The target is a Mrr domain-containing type IV restriction endonuclease protein from Nostocales, possibly just one domain of it, and the starting design is a 119-residue nanobody.

Target sequence: MMLVGQLRQYGFQAKTEVKFNGGYADIYTNWQGNTIIEIKKYLTRKTIYEAFGQLNLYSRGGDYKLVIAGFNPSDPNEQESSLRIASIVEQDGRVQVLFIDANSSY

Starting nanobody: QVQLAETGGGLVQPGGARTLSCAASESVSNMFYAGWYRQAPGKPRELVAEIRQTGSIKYGDSLKGRFTISRDNAANTVNLQMNNLAPEDTALYYCNAFRFTVNGPGDYWGQGTQVTVSS

Folding the sequences together gives this model.
């Protein structure tokens, strides 16, 4: 997944593996302001929970936008579950869930 | 490429209502966000409303309460209900959608539909 390269292609600054509270964030970027992004290969119920927890630890004491990014799982039932959990975590107004579209390469 | 086609523009009386519809050539449910911008002559383009894939909604600062955005996944449209229209709402209204793909970002725009509010 080359999200950092895509952000740079879109004209934003982006750094990888940036140290924050409790670990290293996958991406720190000025896309949408001071933004921390956690990347999972697939956005499932469990990986969204993991990323949400990581971002809450990393963002403690600062004012950040928080992005959970990854591919939609291939199973339609998992897709629906993932979208439901994504909508719940987005009730935290700092959080956005970004499903990267894998099918536009055709 | 994703094509976006706006409909629903035209003349409307002050205090009236209008629904704009944006039909997409690909699923709007797969867009990180889709929504509406507007531009009046001599003014910068401004956000009217956007809806994210998750259903989260954002409105432009001066437009809350009068405008409602919705997404119809079955019809593959993004719709803007505009109520209590005033002359200051006269503008060219653009549909916009955005996503990240494995091949890069996609930022898609329609050609716009004119809404004119006059007595």
């Amino acid at each position: 997944m080359m999200l950092v390269g895509q952000l740079r292609q879109y004209g934003f600054q982006a750094k990888t593996e940036v140290k924050f509270n409790g670990g290293y964030a996958d991406i720190y970027t000025n896309w949408q302001g001071n933004t921390i992004i956690e990347i999972k290969k697939y956005l499932t119920r469990k990986t969204i929970y993991e990323a949400f927890g990581q971002l809450n630890l990393y963002s403690r004491g600062g004012d950040y936008k928080l992005v959970i990014a990854g591919f939609n799982p291939s199973d339609p039932n998992e897709q629906e579950s993932s979208l439901r959990i994504a909508s719940i975590v987005e009730q935290d107004g700092r959080v956005q869930v970004l499903f990267i579209d894998a099918n536009s390469s055709y | 490429q994703v094509q976006l086609a706006e409909t629903g523009g035209g003349l409307v009386q002050p205090g009236g209502a209008r629904t704009l519809s944006c039909a997409a050539s690909e699923s709007v449910s797969n867009m990180f966000y889709a929504g509406w911008y507007r531009q009046a002559p001599g003014k910068p383009r401004e956000l009217v409303a956007e809806i994210r894939q998750t259903g989260s909604i954002k409105y432009g600062d001066s437009l809350k309460g009068r405008f409602t955005i919705s997404r119809d996944n079955a019809a593959n449209t993004v719709n803007l209900q505009m109520n209590n229209l005033a002359p200051e709402d006269t503008a060219l209204y653009y549909c916009n959608a955005f996503r990240f793909t494995v091949n890069g970002p996609g930022d898609y725009w329609g050609q716009g539909t004119q809404v004119t509010v006059s007595s």

Residues are numbered sequentially along each chain, not by an antibody scheme. Every structure and outcome here is computed, and none is measured.

The nanobody's CDR3 lies along the target's C-terminal loop, where binder F100 and V102 form backbone hydrogen bonds with target D101 and binder R99 makes a salt bridge to it. CDR3 also reaches the target helix carrying Q6 and Y10. In CDR1, F32 rests against target W31, Q96 and L98. In CDR2, R52, T54 and S56 gather around target E90.

Each candidate mutates the working design, the best so far, and is compared with it. Mutations always refer to the binder.

## Candidate 1: R52Y + S56F + T101S

R52 forms a salt bridge with target E90 and touches Q96, while S56 hydrogen-bonds to E90. T101 touches target D101 and makes a backbone hydrogen bond to Q6. Predicted affinity decreases sharply, and no reliable binding pose emerges. Trading two polar partners of E90 for aromatic rings may leave its charge poorly satisfied, but the three mutations cannot be judged separately.

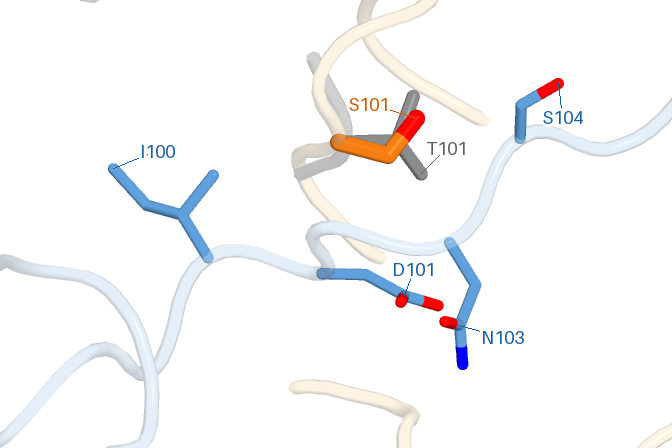
T101S near target I100, D101, N103 and S104, with the old side chain in gray, the new one in orange and target residues in blue. Each close-up shows one of several predicted models, with close polar atoms joined by dashes; some don't hold up in repeat predictions, and the text doesn't count them.

## Candidate 2: V102A

V102 sits against target F71 and A102 and pairs its backbone with target D101. The candidate ranks worse, and its placement becomes uncertain. Alanine can make the same backbone bond, so the likely loss is the nonpolar contact supplied by valine's two methyl groups.

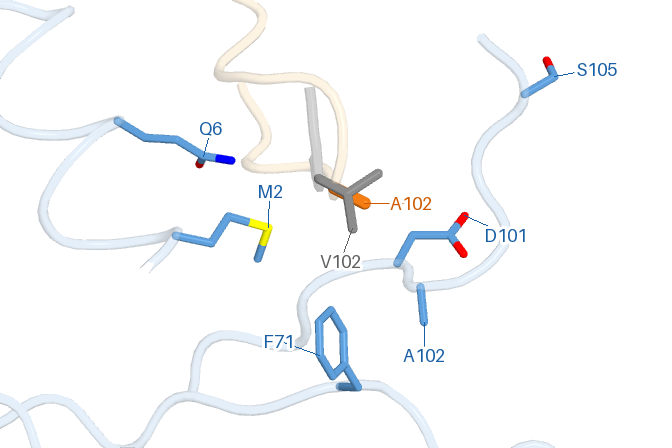
V102A with target M2, Q6, F71, D101 and A102.

## Candidate 3: F32V + R52N + G104Q

F32 covers target W31, Q96 and L98, R52 pairs with target E90, and G104 grazes target Q6. The combination is predicted to diminish binding greatly, leaving no trustworthy pose. A lost ring, a lost charge or a less flexible CDR3 could each be responsible.

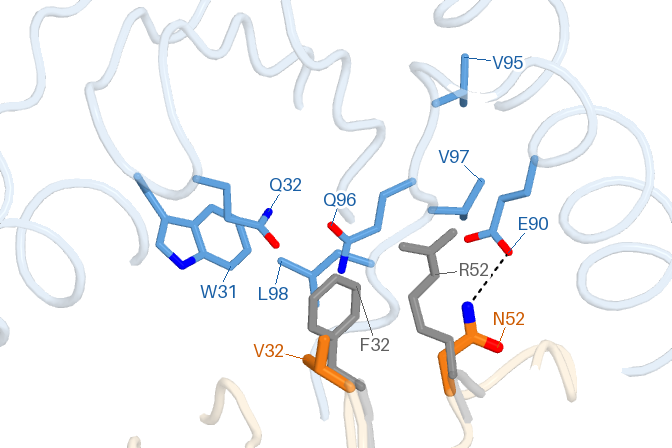
F32V and R52N with target W31, E90, Q96 and L98.

## Candidate 4: N30K + R52L + T101R

N30 only brushes target D101. R52 contacts target E90 and Q96, and T101 contacts target Q6 and D101. This set is predicted to be roughly neutral, so the working design stays.

The pose shifts. L52 lies against target E90 and Q96, R101 makes a backbone hydrogen bond to target Y10, and K30 finds no lasting partner. Binder T54 moves from target A86 and S87 to L83 and F99, and binder Q53 now hydrogen-bonds to the backbone of target F99. The R52 salt bridge appears dispensable in this arrangement, perhaps because the new contacts compensate.

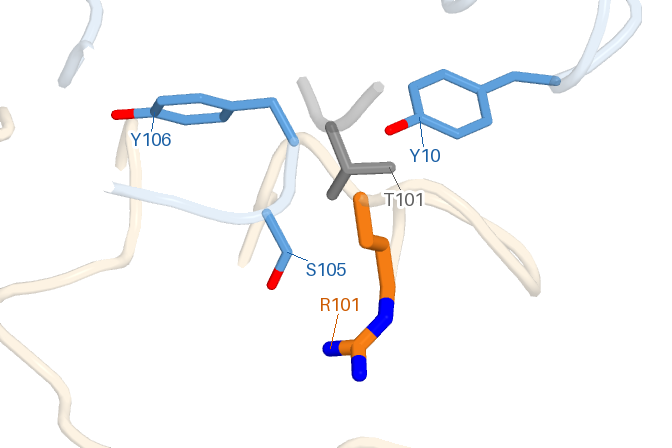
T101R with target Y10, S105 and Y106, the old binder laid onto the new pose.

## Candidate 5: G104D

G104 has only a glancing contact with target Q6. With aspartate here, the design ranks far worse and cannot be placed with confidence. The old contact is too slight to explain this. Glycine may allow a tight CDR3 turn, or there may be little room for a charged side chain.

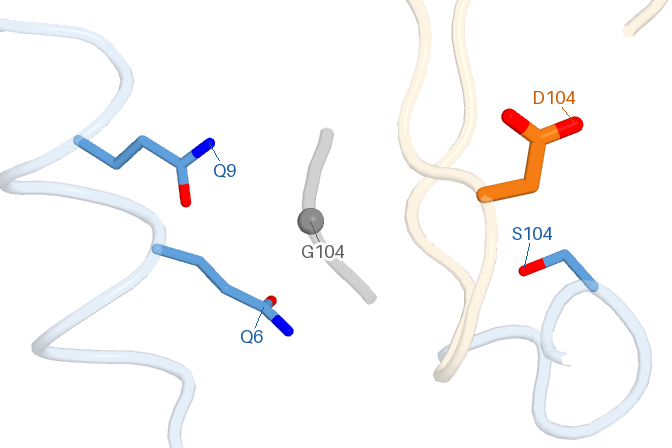
G104D with target Q6, Q9 and S104, the variant laid onto the earlier design's pose.

## Candidate 6: F100V

F100 reaches target L3, Q6, L7, W31 and L98, and its backbone bonds to target D101. Predicted affinity increases, and F100V enters the working design.

V100 keeps the backbone bond and nestles against target L98 and I100. The ring's other contacts disappear, as does the one between binder F98 and target Y10, so the gain does not come from touching more residues. A compact, beta-branched side chain may better suit the extended backbone pairing with the target.

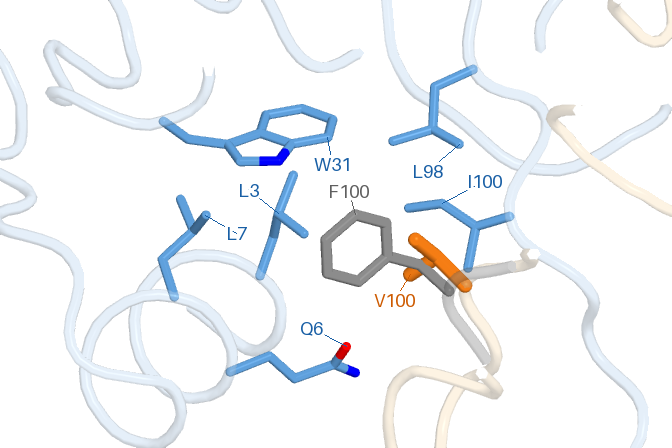
F100V with target L3, Q6, L7, W31, L98 and I100.

## Candidate 7: E26M + T101I + V102T

E26 skims target Y106, and T101 contacts target Q6 and D101. V102 now touches target M2 as well as F71 and A102. The trio is predicted to be strongly deleterious, and yields no dependable pose. Threonine keeps valine's shape but brings a hydroxyl to a nonpolar patch, one possible cost among the three changes.

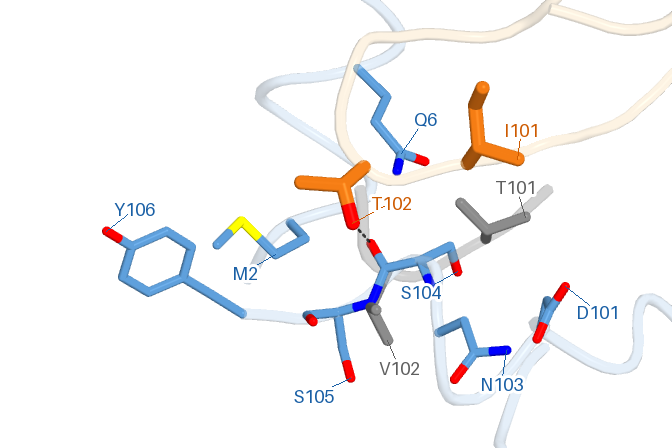
V102T and T101I with target M2, Q6, D101 and S104.

## Candidate 8: R52K + V102I + P105Y

R52 pairs with target E90, V102 occupies the patch at target F71, and P105 leans on target Q6 and Y10. Predicted affinity decreases steeply, and the pose is unresolved. The first two swaps look conservative, but lysine has different hydrogen-bonding geometry and isoleucine needs more room. Tyrosine's bulk could equally be the problem.

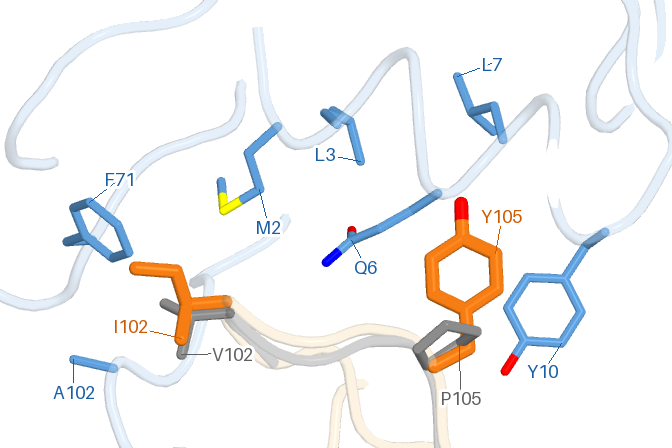
V102I and P105Y with target M2, Q6, L7, Y10 and F71.

## Candidate 9: A34L + I57K + V100L

Neither A34 nor I57 has a consistent target contact, while V100 meets target L98 and I100. The result ranks much worse, with no convincing pose. Leucine lacks the beta branch that may help at position 100, though A34L could also disturb the nanobody's own packing.

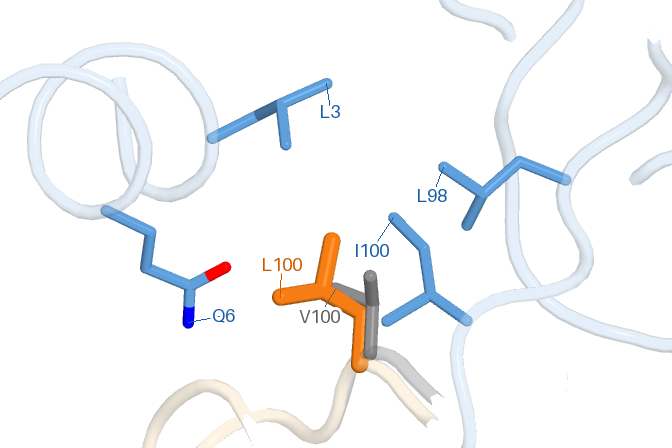
V100L with target L3, Q6, L98 and I100.

## Candidate 10: T54N + V102L + G104N

T54 rests on target A86, S87 and E90 and hydrogen-bonds to E90. V102 contacts target M2, F71 and A102, and G104 lies just within reach of target Q6. These mutations are predicted to diminish binding severely, and the model settles on no clear pose. Replacing G104 is costly in candidate 5 and may be again, although the other two changes also alter close contacts.

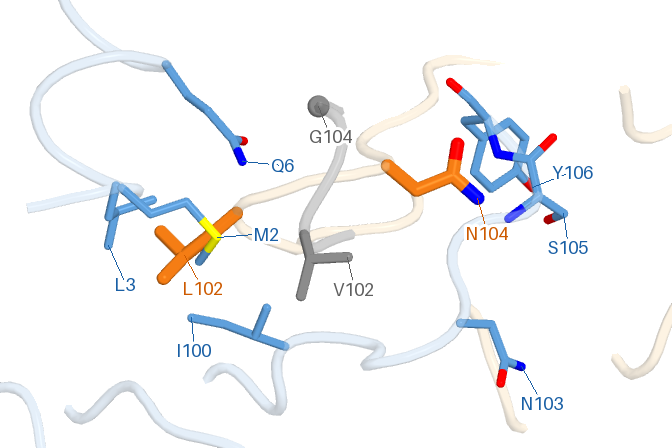
V102L and G104N with target M2, L3, Q6 and I100, the variant laid onto the earlier design's pose.

## Candidate 11: F32Q + V100L + T101H

F32 spans target W31, Q96, V97 and L98. V100 also touches target L98, and T101 sits by target Q6 and D101. Predicted affinity decreases greatly, with no secure placement. Weakening the nonpolar cover around target L98 is a plausible cause, but no mutation is isolated.

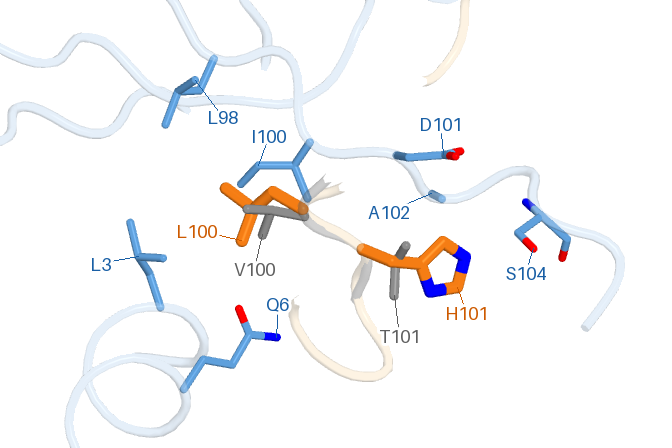
V100L and T101H with target Q6, L98, I100 and D101.

## Candidate 12: N30D + F32Y + T101N

N30 and T101 both lie by target D101, N30 only marginally, and F32 covers the patch around target W31 and L98. This candidate ranks far worse and lacks a reliable pose. D30 may repel target D101, and the hydroxyl of Y32 may be hard to accommodate.

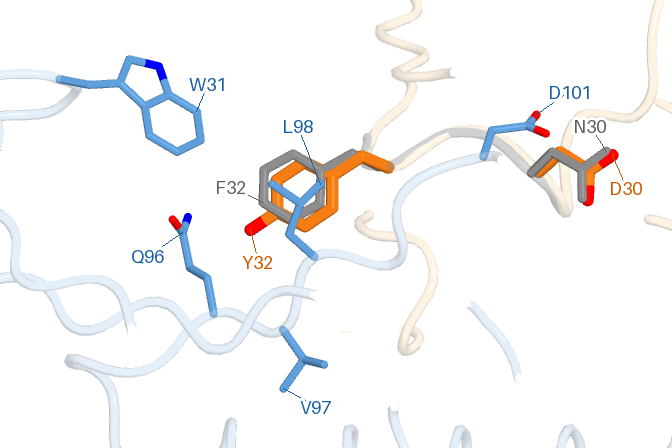
F32Y and N30D with target W31, Q96, L98 and D101, the variant laid onto the earlier design's pose.

## Candidate 13: D107E

D107 hydrogen-bonds to target Y10 in the starting design, but has no persistent target contact in the working design. Lengthening it by one carbon is predicted to be highly deleterious. E107 finds no steady partner either, and binder T54 gains a contact with target L83. The contacts do not explain the drop.

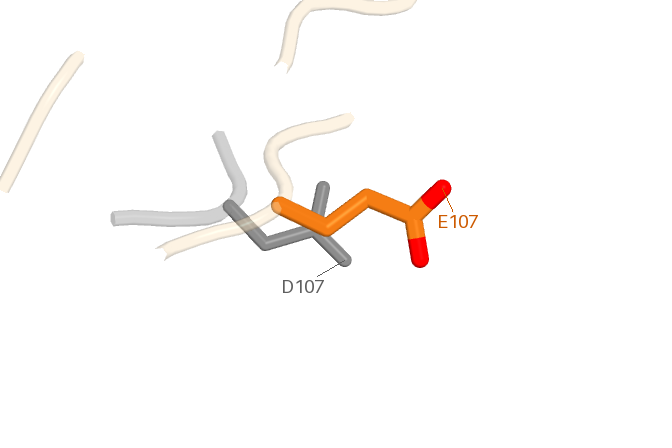
D107E, with no target residue close enough to be drawn.

## Candidate 14: S56R + N103S + P105M

S56 hydrogen-bonds to target E90. N103 lightly brushes target Q6, S104 and S105, and P105 lies against target Q6 and Y10. Together the mutations are predicted to boost binding, and all three join the working design.

R56 lies along target E90 and hydrogen-bonds to its backbone. S103 bonds to the backbone of target S104 and touches Y106. M105 keeps proline's contacts and adds target L7. Elsewhere, binder F98 meets target Y10 and W31, and V102 gains a backbone hydrogen bond to target Q6. A small polar residue beside the target's tail and a flexible nonpolar one on its helix plausibly seat CDR3 more snugly, but the credit belongs to the set.

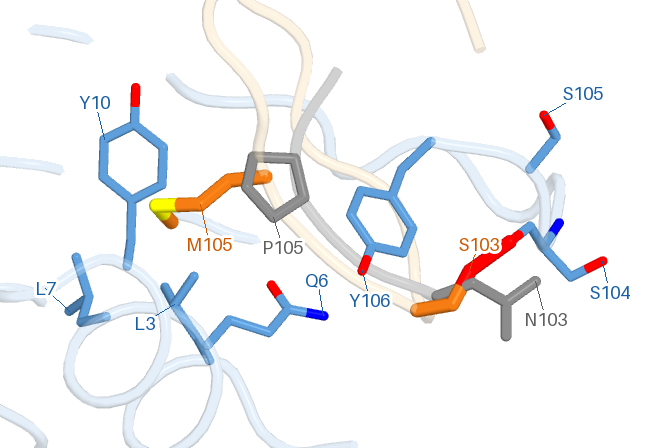
N103S and P105M with target Q6, L7, Y10, S104 and Y106.

## Candidate 15: R56Y + R99F + G104A

R56 bonds to the backbone of target E90. R99 makes a salt bridge with target D101 and a hydrogen bond to the backbone of target S105, and G104 grazes target Q6 and Y106. Predicted affinity decreases.

Y56 still touches target E90, without the hydrogen bond. F99 and binder V2 contact target Y106, while S103 loses it and A104 merely skims target Q6. The new packing probably fails to repay the lost polar bonds, and replacing the glycine may add to the cost.

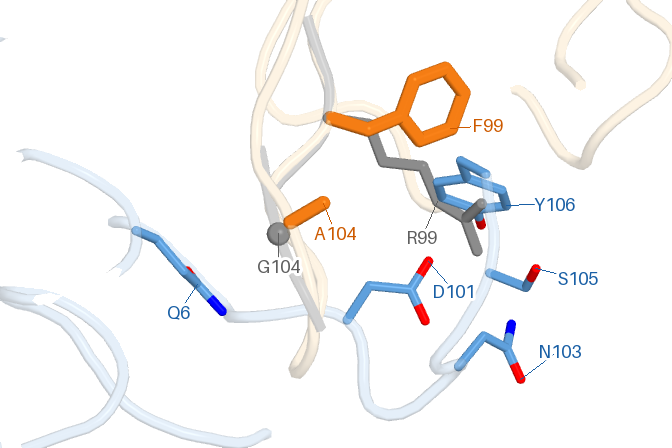
R99F and G104A with target Q6, D101, S105 and Y106.

## Candidate 16: F32P + S103D + Y108L

F32 contacts target W31, Q96 and L98. S103 engages target S104 and Y106, and Y108 is at the fringe of target Y106. The design ranks much worse.

P32 retains only target L98. D103 shifts to target S105 and the backbone of Y106, and L108 stays peripheral. Binder M105 reaches target W31 and binder R52 bonds to the backbone of target V95, but these gains may not offset losing the ring at position 32.

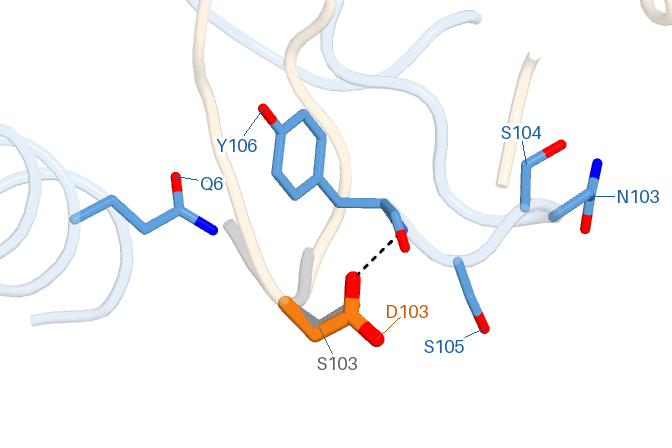
S103D with target Q6, N103, S104, S105 and Y106.

## Candidate 17: F32Y + V102F + G106A

F32 sits on target W31, Q96 and L98. V102 touches target F71, A102 and S104, with backbone bonds to target Q6 and D101, and G106 just reaches target Y10. The predicted effect is strongly deleterious.

Y32 keeps target W31 and L98 and hydrogen-bonds to Q96. F102 keeps both backbone bonds and contacts target M2, F71 and A102. A106 has no stable contact, and binder F98 loses target W31. These modest changes hardly explain so large a drop, though added bulk could strain the loop.

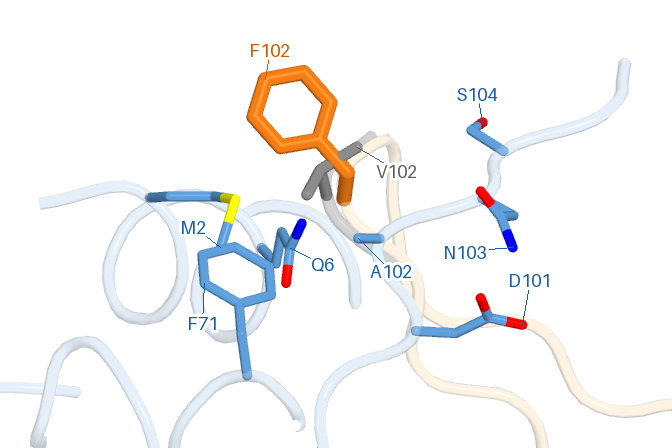
V102F with target M2, Q6, F71, D101 and A102.

## The final design

The best design is candidate 14, which carries S56R + F100V + N103S + P105M. It ranks far better than the start, and its interface is predicted with confidence.

Final nanobody: QVQLAETGGGLVQPGGARTLSCAASESVSNMFYAGWYRQAPGKPRELVAEIRQTGRIKYGDSLKGRFTISRDNAANTVNLQMNNLAPEDTALYYCNAFRVTVSGMGDYWGQGTQVTVSS

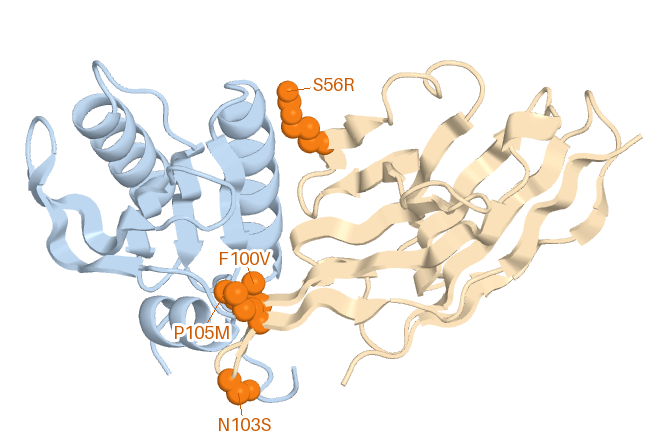
The final complex, with the target in pale blue, the binder in pale orange and side chains that differ from the start as orange spheres.

The predictions favor a CDR3 that pairs its backbone with target D101, using compact nonpolar side chains at binder positions 100 and 102. Valine beats phenylalanine at 100, beside target L98 and I100, and beats alanine at 102, beside target F71. Around this core they favor arginine at 99 for target D101, serine at 103 for the target's tail, and methionine at 105 for target Q6, L7 and Y10, though none of these is tested alone.

Beyond CDR3, the favored design keeps F32 over target W31 and L98 and surrounds target E90 with the hydrogen-bond donors R52, T54 and R56. Positions 52 and 101 tolerate change in one combination, with a shifted pose.

The predictions most clearly disfavor V102A, G104D and D107E, each deleterious alone. Every candidate that replaces F32, V102 or G104 ranks worse, mostly with other mutations present, so these residues look safest left as they are, even where a substitution seems conservative or the target contact slight.